The target was a YCII-related domain-containing protein from Chitinibacteraceae. Its site centered on a loop running into a helix, with a second loop and the end of another helix alongside.

Target sequence: MRYIVRFHDRPDTAALRHEVLAAHLAWLEQHRDQVLVAGSLWPEAAERAEGGLWIVEADSEAAIRDWMQTDPFWTCGLRASVEIFRWRKAFPERNVAV

Starting antibody Fv: VH: EVQLQESGPSLVKPSQTLSLTCSVTGDSVTGGSISWIRKFPGNKLEYMGYILEEGIKYYHPSLKSRISITRDTSKNQHYLQLSSVTTEDTATYYCANLLTGYWGEGTLVTVSA VL: DIVLTQSPATLSVTPGDSVSLSCRASQSVMKNLHWYQQKSHESPRLLIKYATTLHSGIPSRFSGSGSGTDFTLSINSVETEDFGMYFCQQRFTDHVTFGGGTKLEIK

Structure prediction before any mutation:
């Protein structure tokens, strides 16, 4: 089942994010079968990322909350909160490289 | 190995601008993220601010009106400017990469008439 | 700002003693707490990163523990080269702060 995972980051954490980014990317690579797409969210005028977005393949929201806890961005305390939604394509036949 | 070296004048008059350079040398290093820290007489450390590798800056709120941190990536140099100095700005100034733990040797700057 | 309070301010010991230095944060920094040594006329030397991880090249007699608000640096069997100032640092926010330090001195 597909999910959207939306993270909100703590304010004033640009150095922390920079510090941990390499470990986070390595974690994402190790979990590429679950986290199919990952990216940072930048408000239009922002000079810093303020969150993240994943497109995830998982059995349940509870499963996501369990294995995501080992993500360095989570364990370092960068993420203030997380929202998880089931997600479906409006056009199931479209495949877009993102 | 990465090496950091602070340079600039050791004596600055009150109301002038303190200007320091941090030179980064070593194997294929572009400088990375550089922080500025100062140590006052009496061993108190104060974080002044940073510039990240991608150019994002942070300045300590107490210094925000007087501080500028910049870099020249083509020279692997980072710069600190602190305007309107007083005798209370007398300190040893360091540049550091806090991620790698490399610190410069520090440079003592005395603010005196 | 996250205030880091170090105790004691001064610790007098004989070489061979084992010691513990305390750092308390005013709010949780999780494990984003780092320990430095600074001797007179030298740059700070990173000892422990992320509360517990020994930095490369640091002797194994140094160790760190803690999470959240209470942190300890331990030195097992102090050597004469260990005398000097010890600082804790947090980088949990961009408002990086240091503790006031503990002076480790010879008794």
């Amino acid at each position: 089942m597909r999910y959207i995972v939306r993270f909100h980051d703590r304010p004033d954490t640009a150095a922390l994010r920079h510090e941990v980014l390499a470990a986070h990317l390595a974690w994402l690579e190790q979990h590429r079968d679950q986290v199919l797409v990952a990216g940072s969210l930048w408000p239009e005028a922002a000079e810093r990322a303020e969150g993240g977005l994943w497109i995830v393949e998982a059995d349940s929201e509870a499963a996501i909350r369990d294995w995501m806890q080992t993500d360095p961005f989570w364990t370092c305390g960068l993420r203030a909160s997380v929202e998880i939604f089931r997600w479906r394509k409006a056009f199931p036949e479209r495949n877009v490289a993102v | 190995e990465v090496q950091l070296q602070e340079s600039g004048p050791s004596l600055v008059k009150p109301s002038q601008t303190l200007s320091l350079t941090c030179s980064v040398t070593g194997d294929s290093v572009t400088g990375g993220s550089i922080s500025w820290i100062r140590k006052f007489p009496g061993n108190k450390l104060e974080y002044m601010g940073y510039i990240l590798e991608e150019g994002i800056k942070y300045y300590h709120p107490s210094l925000k009106s007087r501080i500028s941190i910049t870099r020249d990536t083509s020279k692997n140099q980072h710069y600190l400017q602190l305007s309107s100095v007083t005798t209370e700005d007398t300190a040893t100034y360091y540049c550091a990469n806090l991620l790698t733990g490399y610190w410069g040797e520090g440079t003592l700057v005395t603010v005196s008439a | 700002d996250i205030v880091l309070t170090q105790s004691p301010a001064t610790l007098s010991v004989t070489p061979g003693d084992s010691v513990s230095l305390s750092c308390r944060a005013s709010q949780s920094v999780m494990k984003n707490l780092h320990w430095y040594q600074q001797k007179s006329h030298e740059s700070p030397r990173l000892l422990i990163k992320y509360a517990t991880t020994l930095h490369s090249g640091i002797p194994s007699r140094f160790s760190g523990s803690g999470s959240g608000t209470d942190f300890t640096l331990s030195i097992n069997s102090v050597e004469t080269e260990d005398f000097g100032m010890y600082f804790c640092q947090q980088r949990f926010t961009d408002h990086v702060t240091f503790g006031g330090g503990t002076k480790l001195e010879i008794k």

Binder residues are marked VH or VL, target residues have no prefix, and numbering is sequential along each chain. At the start, VH met A14, A15, H18, E19 and R48, while VL reached R10, D12 through A15, E19, R48, C76 and G77. All structures and binding effects here were computed from modelled interfaces rather than measured.

The first design, VH L99K/VL N32V, was computed to bind more tightly than the start. In CDR-H3, lysine kept the leucine's packing against E19 and added a hydrogen bond to that residue's backbone. In CDR-L1, asparagine had only brushed L16 and E19, whereas valine settled against L16 and C76, plausibly a better match for those nonpolar side chains. Either edit could have supplied the gain, and both went into the working design.

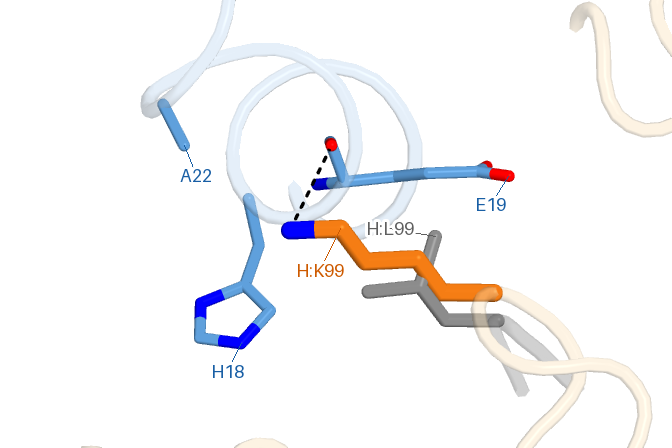
VH L99K beside H18, E19 and A22, with the old side chain in gray, the new one in orange and target residues in blue. Dashes in these pictures mark polar contacts in a single prediction; the description keeps to bonds found in a majority of the models.

For VH K57W/VL V32S, the model expected binding to fall below that of the working design. The small, polar serine gave up valine's packing on L16 and C76, a likely cost. In CDR-H2, tryptophan made a backbone hydrogen bond to R48, which lysine had by now only grazed. However, VH L52 slipped off A14 and A15, and VH E54 lost its hydrogen bond to H18.

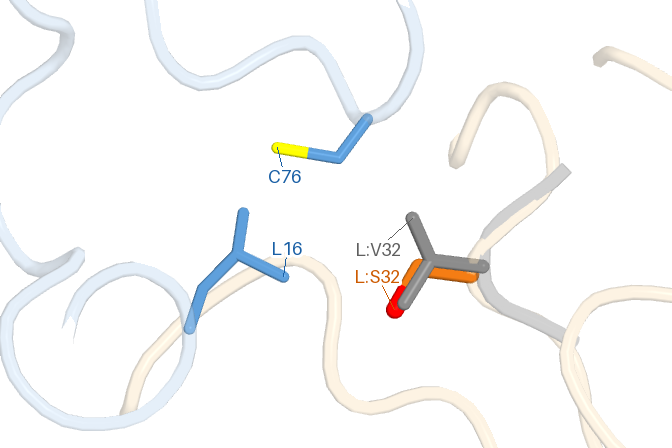
VL V32S beside L16 and C76.

VH Y50Q/VL F92L gave a worse predicted binder. The CDR-H2 tyrosine had rested on A15, which glutamine scarcely reached. In CDR-L3, phenylalanine had packed against R10 and G77 and made a backbone hydrogen bond to R10, while leucine managed only glancing contacts. Among other shifts, R48 lost its packing with VH I56 and its salt bridge with VL D94, so removing both rings may have loosened the wider interface.

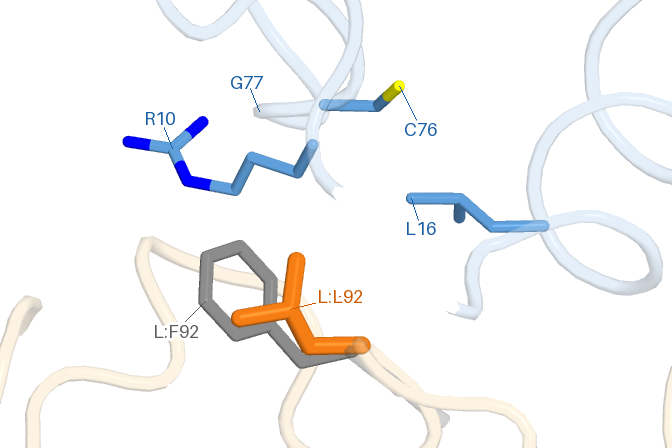
VL F92L among R10, L16, C76 and G77.

Carrying VL R91Q/VL D94N, the binder was predicted to interact far more weakly than the working design. Both CDR-L3 residues had formed salt bridges, the arginine with E19 and the aspartate with R48. The aspartate had also hydrogen-bonded to the backbone of T13, A14 and A15, around the start of the helix, where exposed NH groups generally welcome a negative charge. Neutral amides cannot form salt bridges, which may explain the drop, but the variant could not be placed reliably enough to read its contacts.

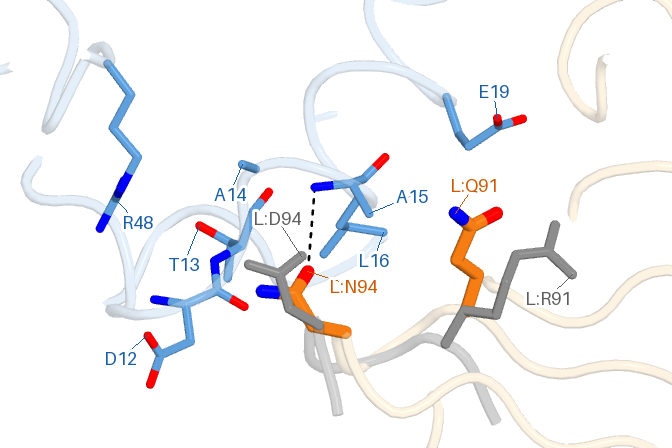
VL R91Q/VL D94N with D12 through L16, E19 and R48.

VH Y50V/VH K57L was flagged for a predicted loss of affinity. Valine had no stable contact to replace tyrosine's packing on A15, and leucine, like the lysine before it, merely skimmed R48. VH L52 also came off H18, and the salt bridge from VL D94 to R48 disappeared. Valine was perhaps too short to fill the ring's place.

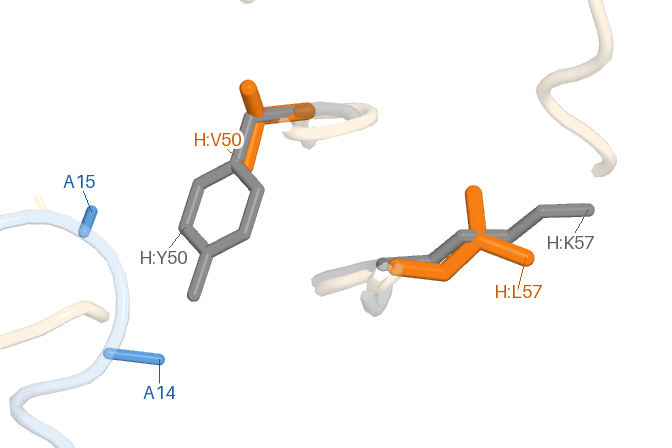
VH Y50V/VH K57L near A14 and A15.

The computed result for VL R91N/VL T93K was weaker binding. Asparagine replaced arginine's salt bridge to E19 with a hydrogen bond. Lysine packed on D12 and hydrogen-bonded to the P11 backbone, where threonine had hardly engaged the target. VL K49 picked up a salt bridge to E19, while VL F92 lost its backbone bond to R10. That the new contacts were not enough suggests it matters which residue supplies the charge facing E19.

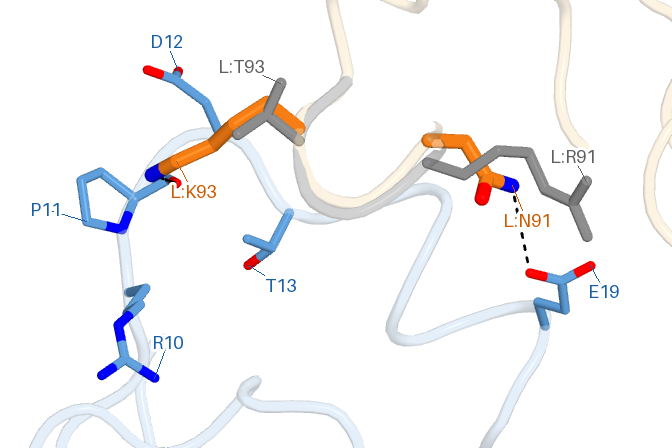
VL R91N/VL T93K with R10 through T13 and E19.

With VH L52I/VL F92Y, the model expected binding to drop. The CDR-H2 leucine had spanned A14, A15 and H18, but isoleucine kept only H18, and VH S33 lost its hydrogen bond to that histidine. Tyrosine preserved phenylalanine's contacts with R10 but left G77. Even a shifted branch or an added hydroxyl may be enough to disturb a close fit.

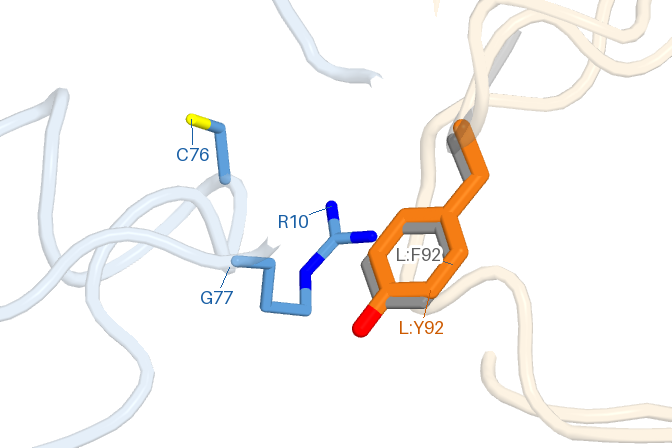
VL F92Y beside R10, C76 and G77.

VH Y50L/VH K99Q was modelled as a poorer binder. Glutamine reproduced lysine's packing and backbone hydrogen bond at E19, though without the positive charge, and leucine made only faint contact with A15. Glutamine, valine and leucine had now all failed to preserve the packing of VH Y50. That pointed toward a need for the ring, although each had come with a second edit.

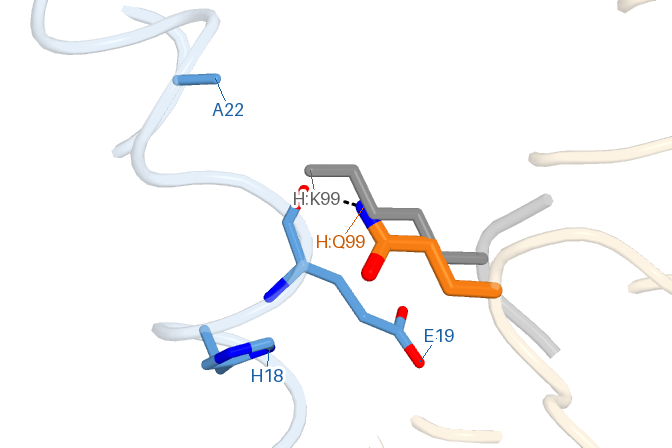
VH K99Q beside H18, E19 and A22.

With VH L98D/VL V32F in place, the predicted interaction was far weaker than the working design's. Phenylalanine still packed on L16 and C76, as valine had. The CDR-H3 leucine had lightly touched E19, but aspartate made no lasting contact, and neighboring VH K99 lost its hold on E19. An acid near that glutamate could have been repelled, or the larger ring could have shifted the fit, and the pair left both possibilities open.

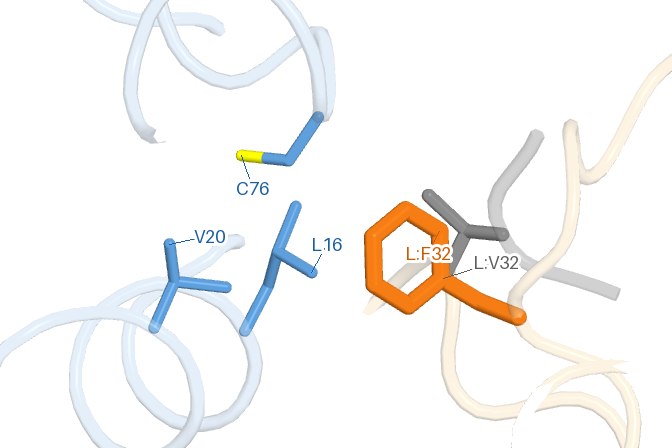
VL V32F with L16, V20 and C76.

VH I56L/VL F92L was flagged as making little difference to predicted affinity, and was not kept. The VH leucine lay against R48 just as isoleucine had. The VL leucine retained packing on R10, though not the backbone hydrogen bond or the G77 contact. VL F92L therefore looked tolerable here, hinting that its earlier decline owed more to VH Y50Q or to that combination.

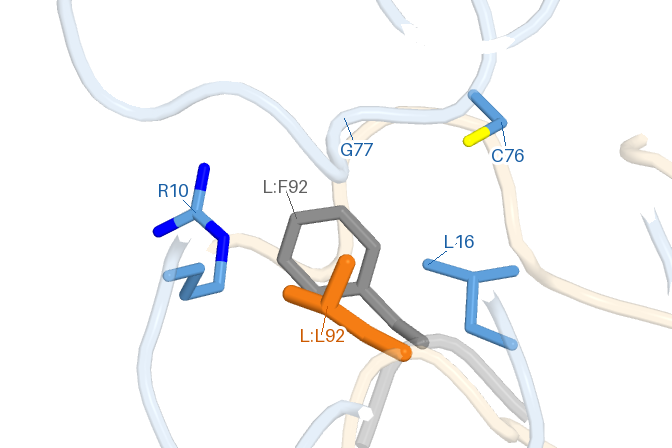
VL F92L near R10, L16, C76 and G77.

Binding was computed to be much weaker for VL M30S/VL D94M. The CDR-L1 methionine had covered C76 and G77, and serine offers much less surface for that job. Methionine in place of VL D94 lacks the carboxylate that had engaged R48 and the start of the helix. No dependable binding arrangement emerged, so these explanations rest on the old contacts alone.

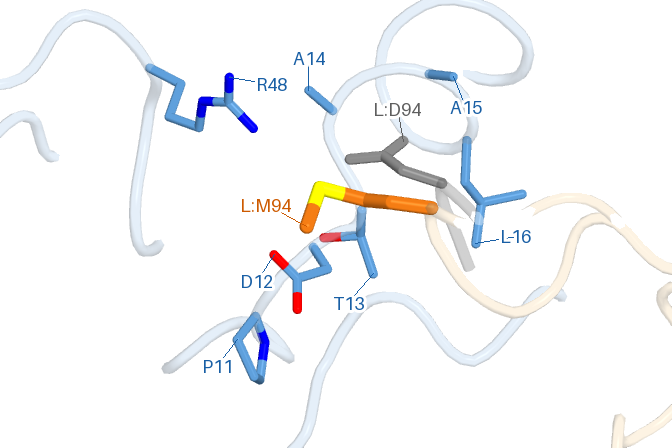
VL D94M laid onto the working design's pose, with P11 through L16 and R48.

For VH L52H/VH I56F, the model expected binding to fall sharply. Histidine packed against H18 and hydrogen-bonded to it, but abandoned leucine's contacts with A14 and A15. Phenylalanine only grazed W42, E47 and R48, where isoleucine had packed on R48. Hydrogen bonds from VH S33 and VH E54 to H18, and from VH K99 to the E19 backbone, also vanished. The rigid rings may have fitted this part of CDR-H2 poorly and displaced their neighbors.

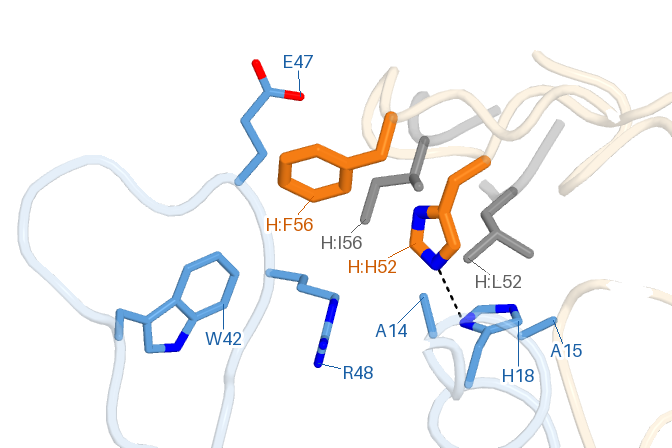
VH L52H/VH I56F with A14, A15, H18, W42, E47 and R48.

VH I56L/VL M30F made a better predicted binder. Leucine again maintained the packing on R48, while phenylalanine kept methionine's contacts with C76 and G77 and extended to R10. Nearby, VL F92 gained L16 but lost its backbone bond to R10, and packing on A14 passed from VH L52 to VL D94. Since VH I56L had already appeared in a neutral pair, the broad new ring was the likelier contributor, though it was never tested alone. Both edits joined the working design.

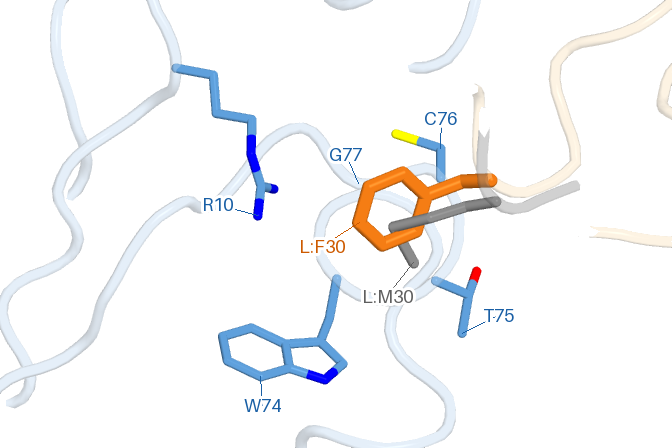
VL M30F beside R10 and W74 through G77.

Carrying VL K31I/VL V96Q, the binder formed a stronger modelled interaction than the updated working design. Neither old residue had held a steady contact. Isoleucine now packed on T75, extending the nonpolar face of CDR-L1, while the CDR-L3 glutamine just brushed A15 and E19. Elsewhere, VH S33 and VH K99 gained packing on H18, and VL Y50 on V20. In exchange, VH L52 left A15, and the hydrogen bonds from VH E54 to H18 and VH K99 to E19 were lost. The added packing may have outweighed those losses, and both edits were carried forward.

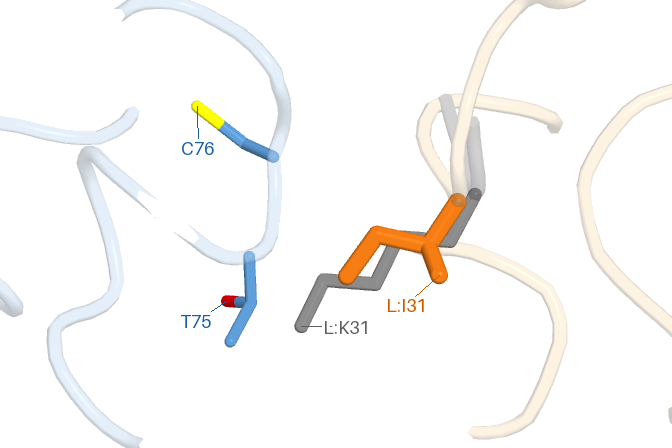
VL K31I beside T75 and C76.

VL F92Y/VL D94W drew a flag for a large predicted loss of affinity. Phenylalanine had been resting on L16 and G77, and aspartate still linked D12 through A15 with R48. The model found no trustworthy placement for the variant, leaving its contacts unknown. Asparagine, methionine and tryptophan in place of VL D94 had all ended this way, making the missing aspartate the common suspect despite their differing partner edits.

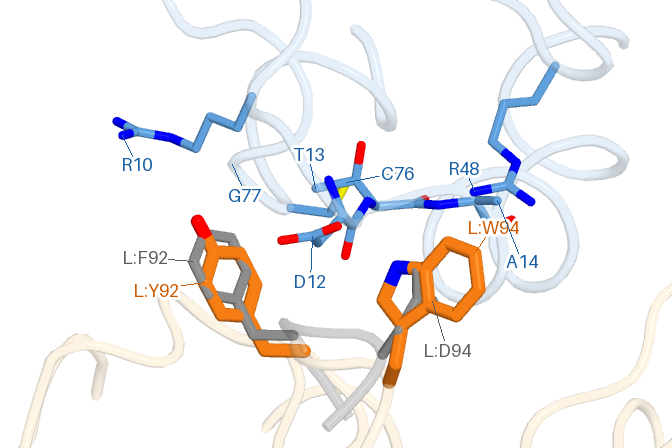
VL F92Y/VL D94W with R10, D12 through A14, R48, C76 and G77.

Computed binding for VH G32N/VH E53P was about the same as the working design's, and the edits were not adopted. Neither glycine nor asparagine at that CDR-H1 position engaged the target consistently. In CDR-H2, proline leaned on H18 as glutamate had, suggesting that this contact did not depend on a negative charge.

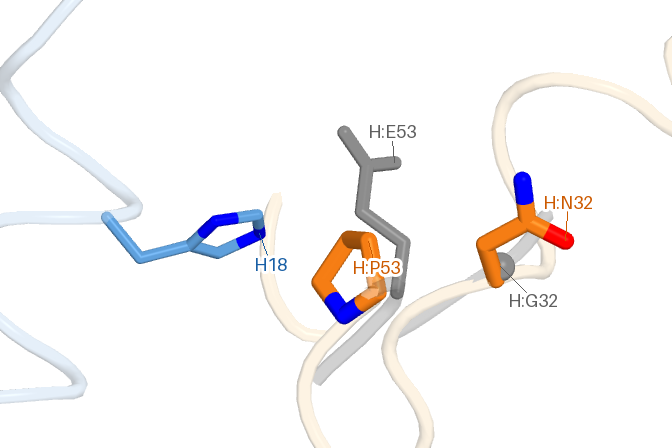
VH G32N/VH E53P near H18.

The best design overall combined VH I56L/VH L99K with VL M30F/VL K31I/VL N32V/VL V96Q. It was predicted to bind far better than the start, with a confidently modelled interface.

Final sequence: VH: EVQLQESGPSLVKPSQTLSLTCSVTGDSVTGGSISWIRKFPGNKLEYMGYILEEGLKYYHPSLKSRISITRDTSKNQHYLQLSSVTTEDTATYYCANLKTGYWGEGTLVTVSA VL: DIVLTQSPATLSVTPGDSVSLSCRASQSVFIVLHWYQQKSHESPRLLIKYATTLHSGIPSRFSGSGSGTDFTLSINSVETEDFGMYFCQQRFTDHQTFGGGTKLEIK

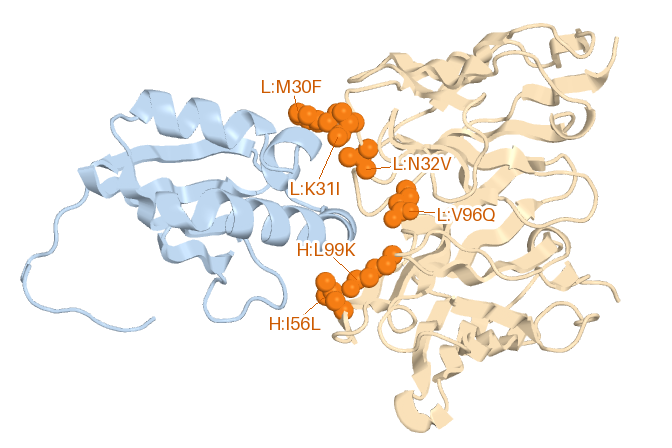
The whole final complex, with the target in pale blue, the binder in pale orange and side chains that differ from the start as orange spheres.

Against this target, the predictions favored charged anchors surrounded by close nonpolar packing. The clearest anchor was aspartate at VL 94, facing R48 and the backbone at the start of the helix, followed by arginine at VL 91, paired with E19. In CDR-L1 they favored phenylalanine, isoleucine and valine at VL 30 to 32, covering R10, L16 and T75 through G77. Beside these, VL 92 suited phenylalanine and tolerated leucine in one pairing, while glutamine at VL 96 accompanied a gain without a clear role. On VH, they favored tyrosine at 50 against A15, leucine at 52 against H18, leucine or isoleucine at 56 against R48, and lysine at 99 near H18 and E19.

The predictions argued against replacing either charged anchor, shrinking VH Y50, or putting serine at VL 30 or 32. They also disfavored rings at VH 52 and 56 together, and an acid at VH 98 combined with a bulky ring at VL 32. Because every edit came with a partner, the firmest of these preferences were those that recurred across pairs, above all keeping VL D94.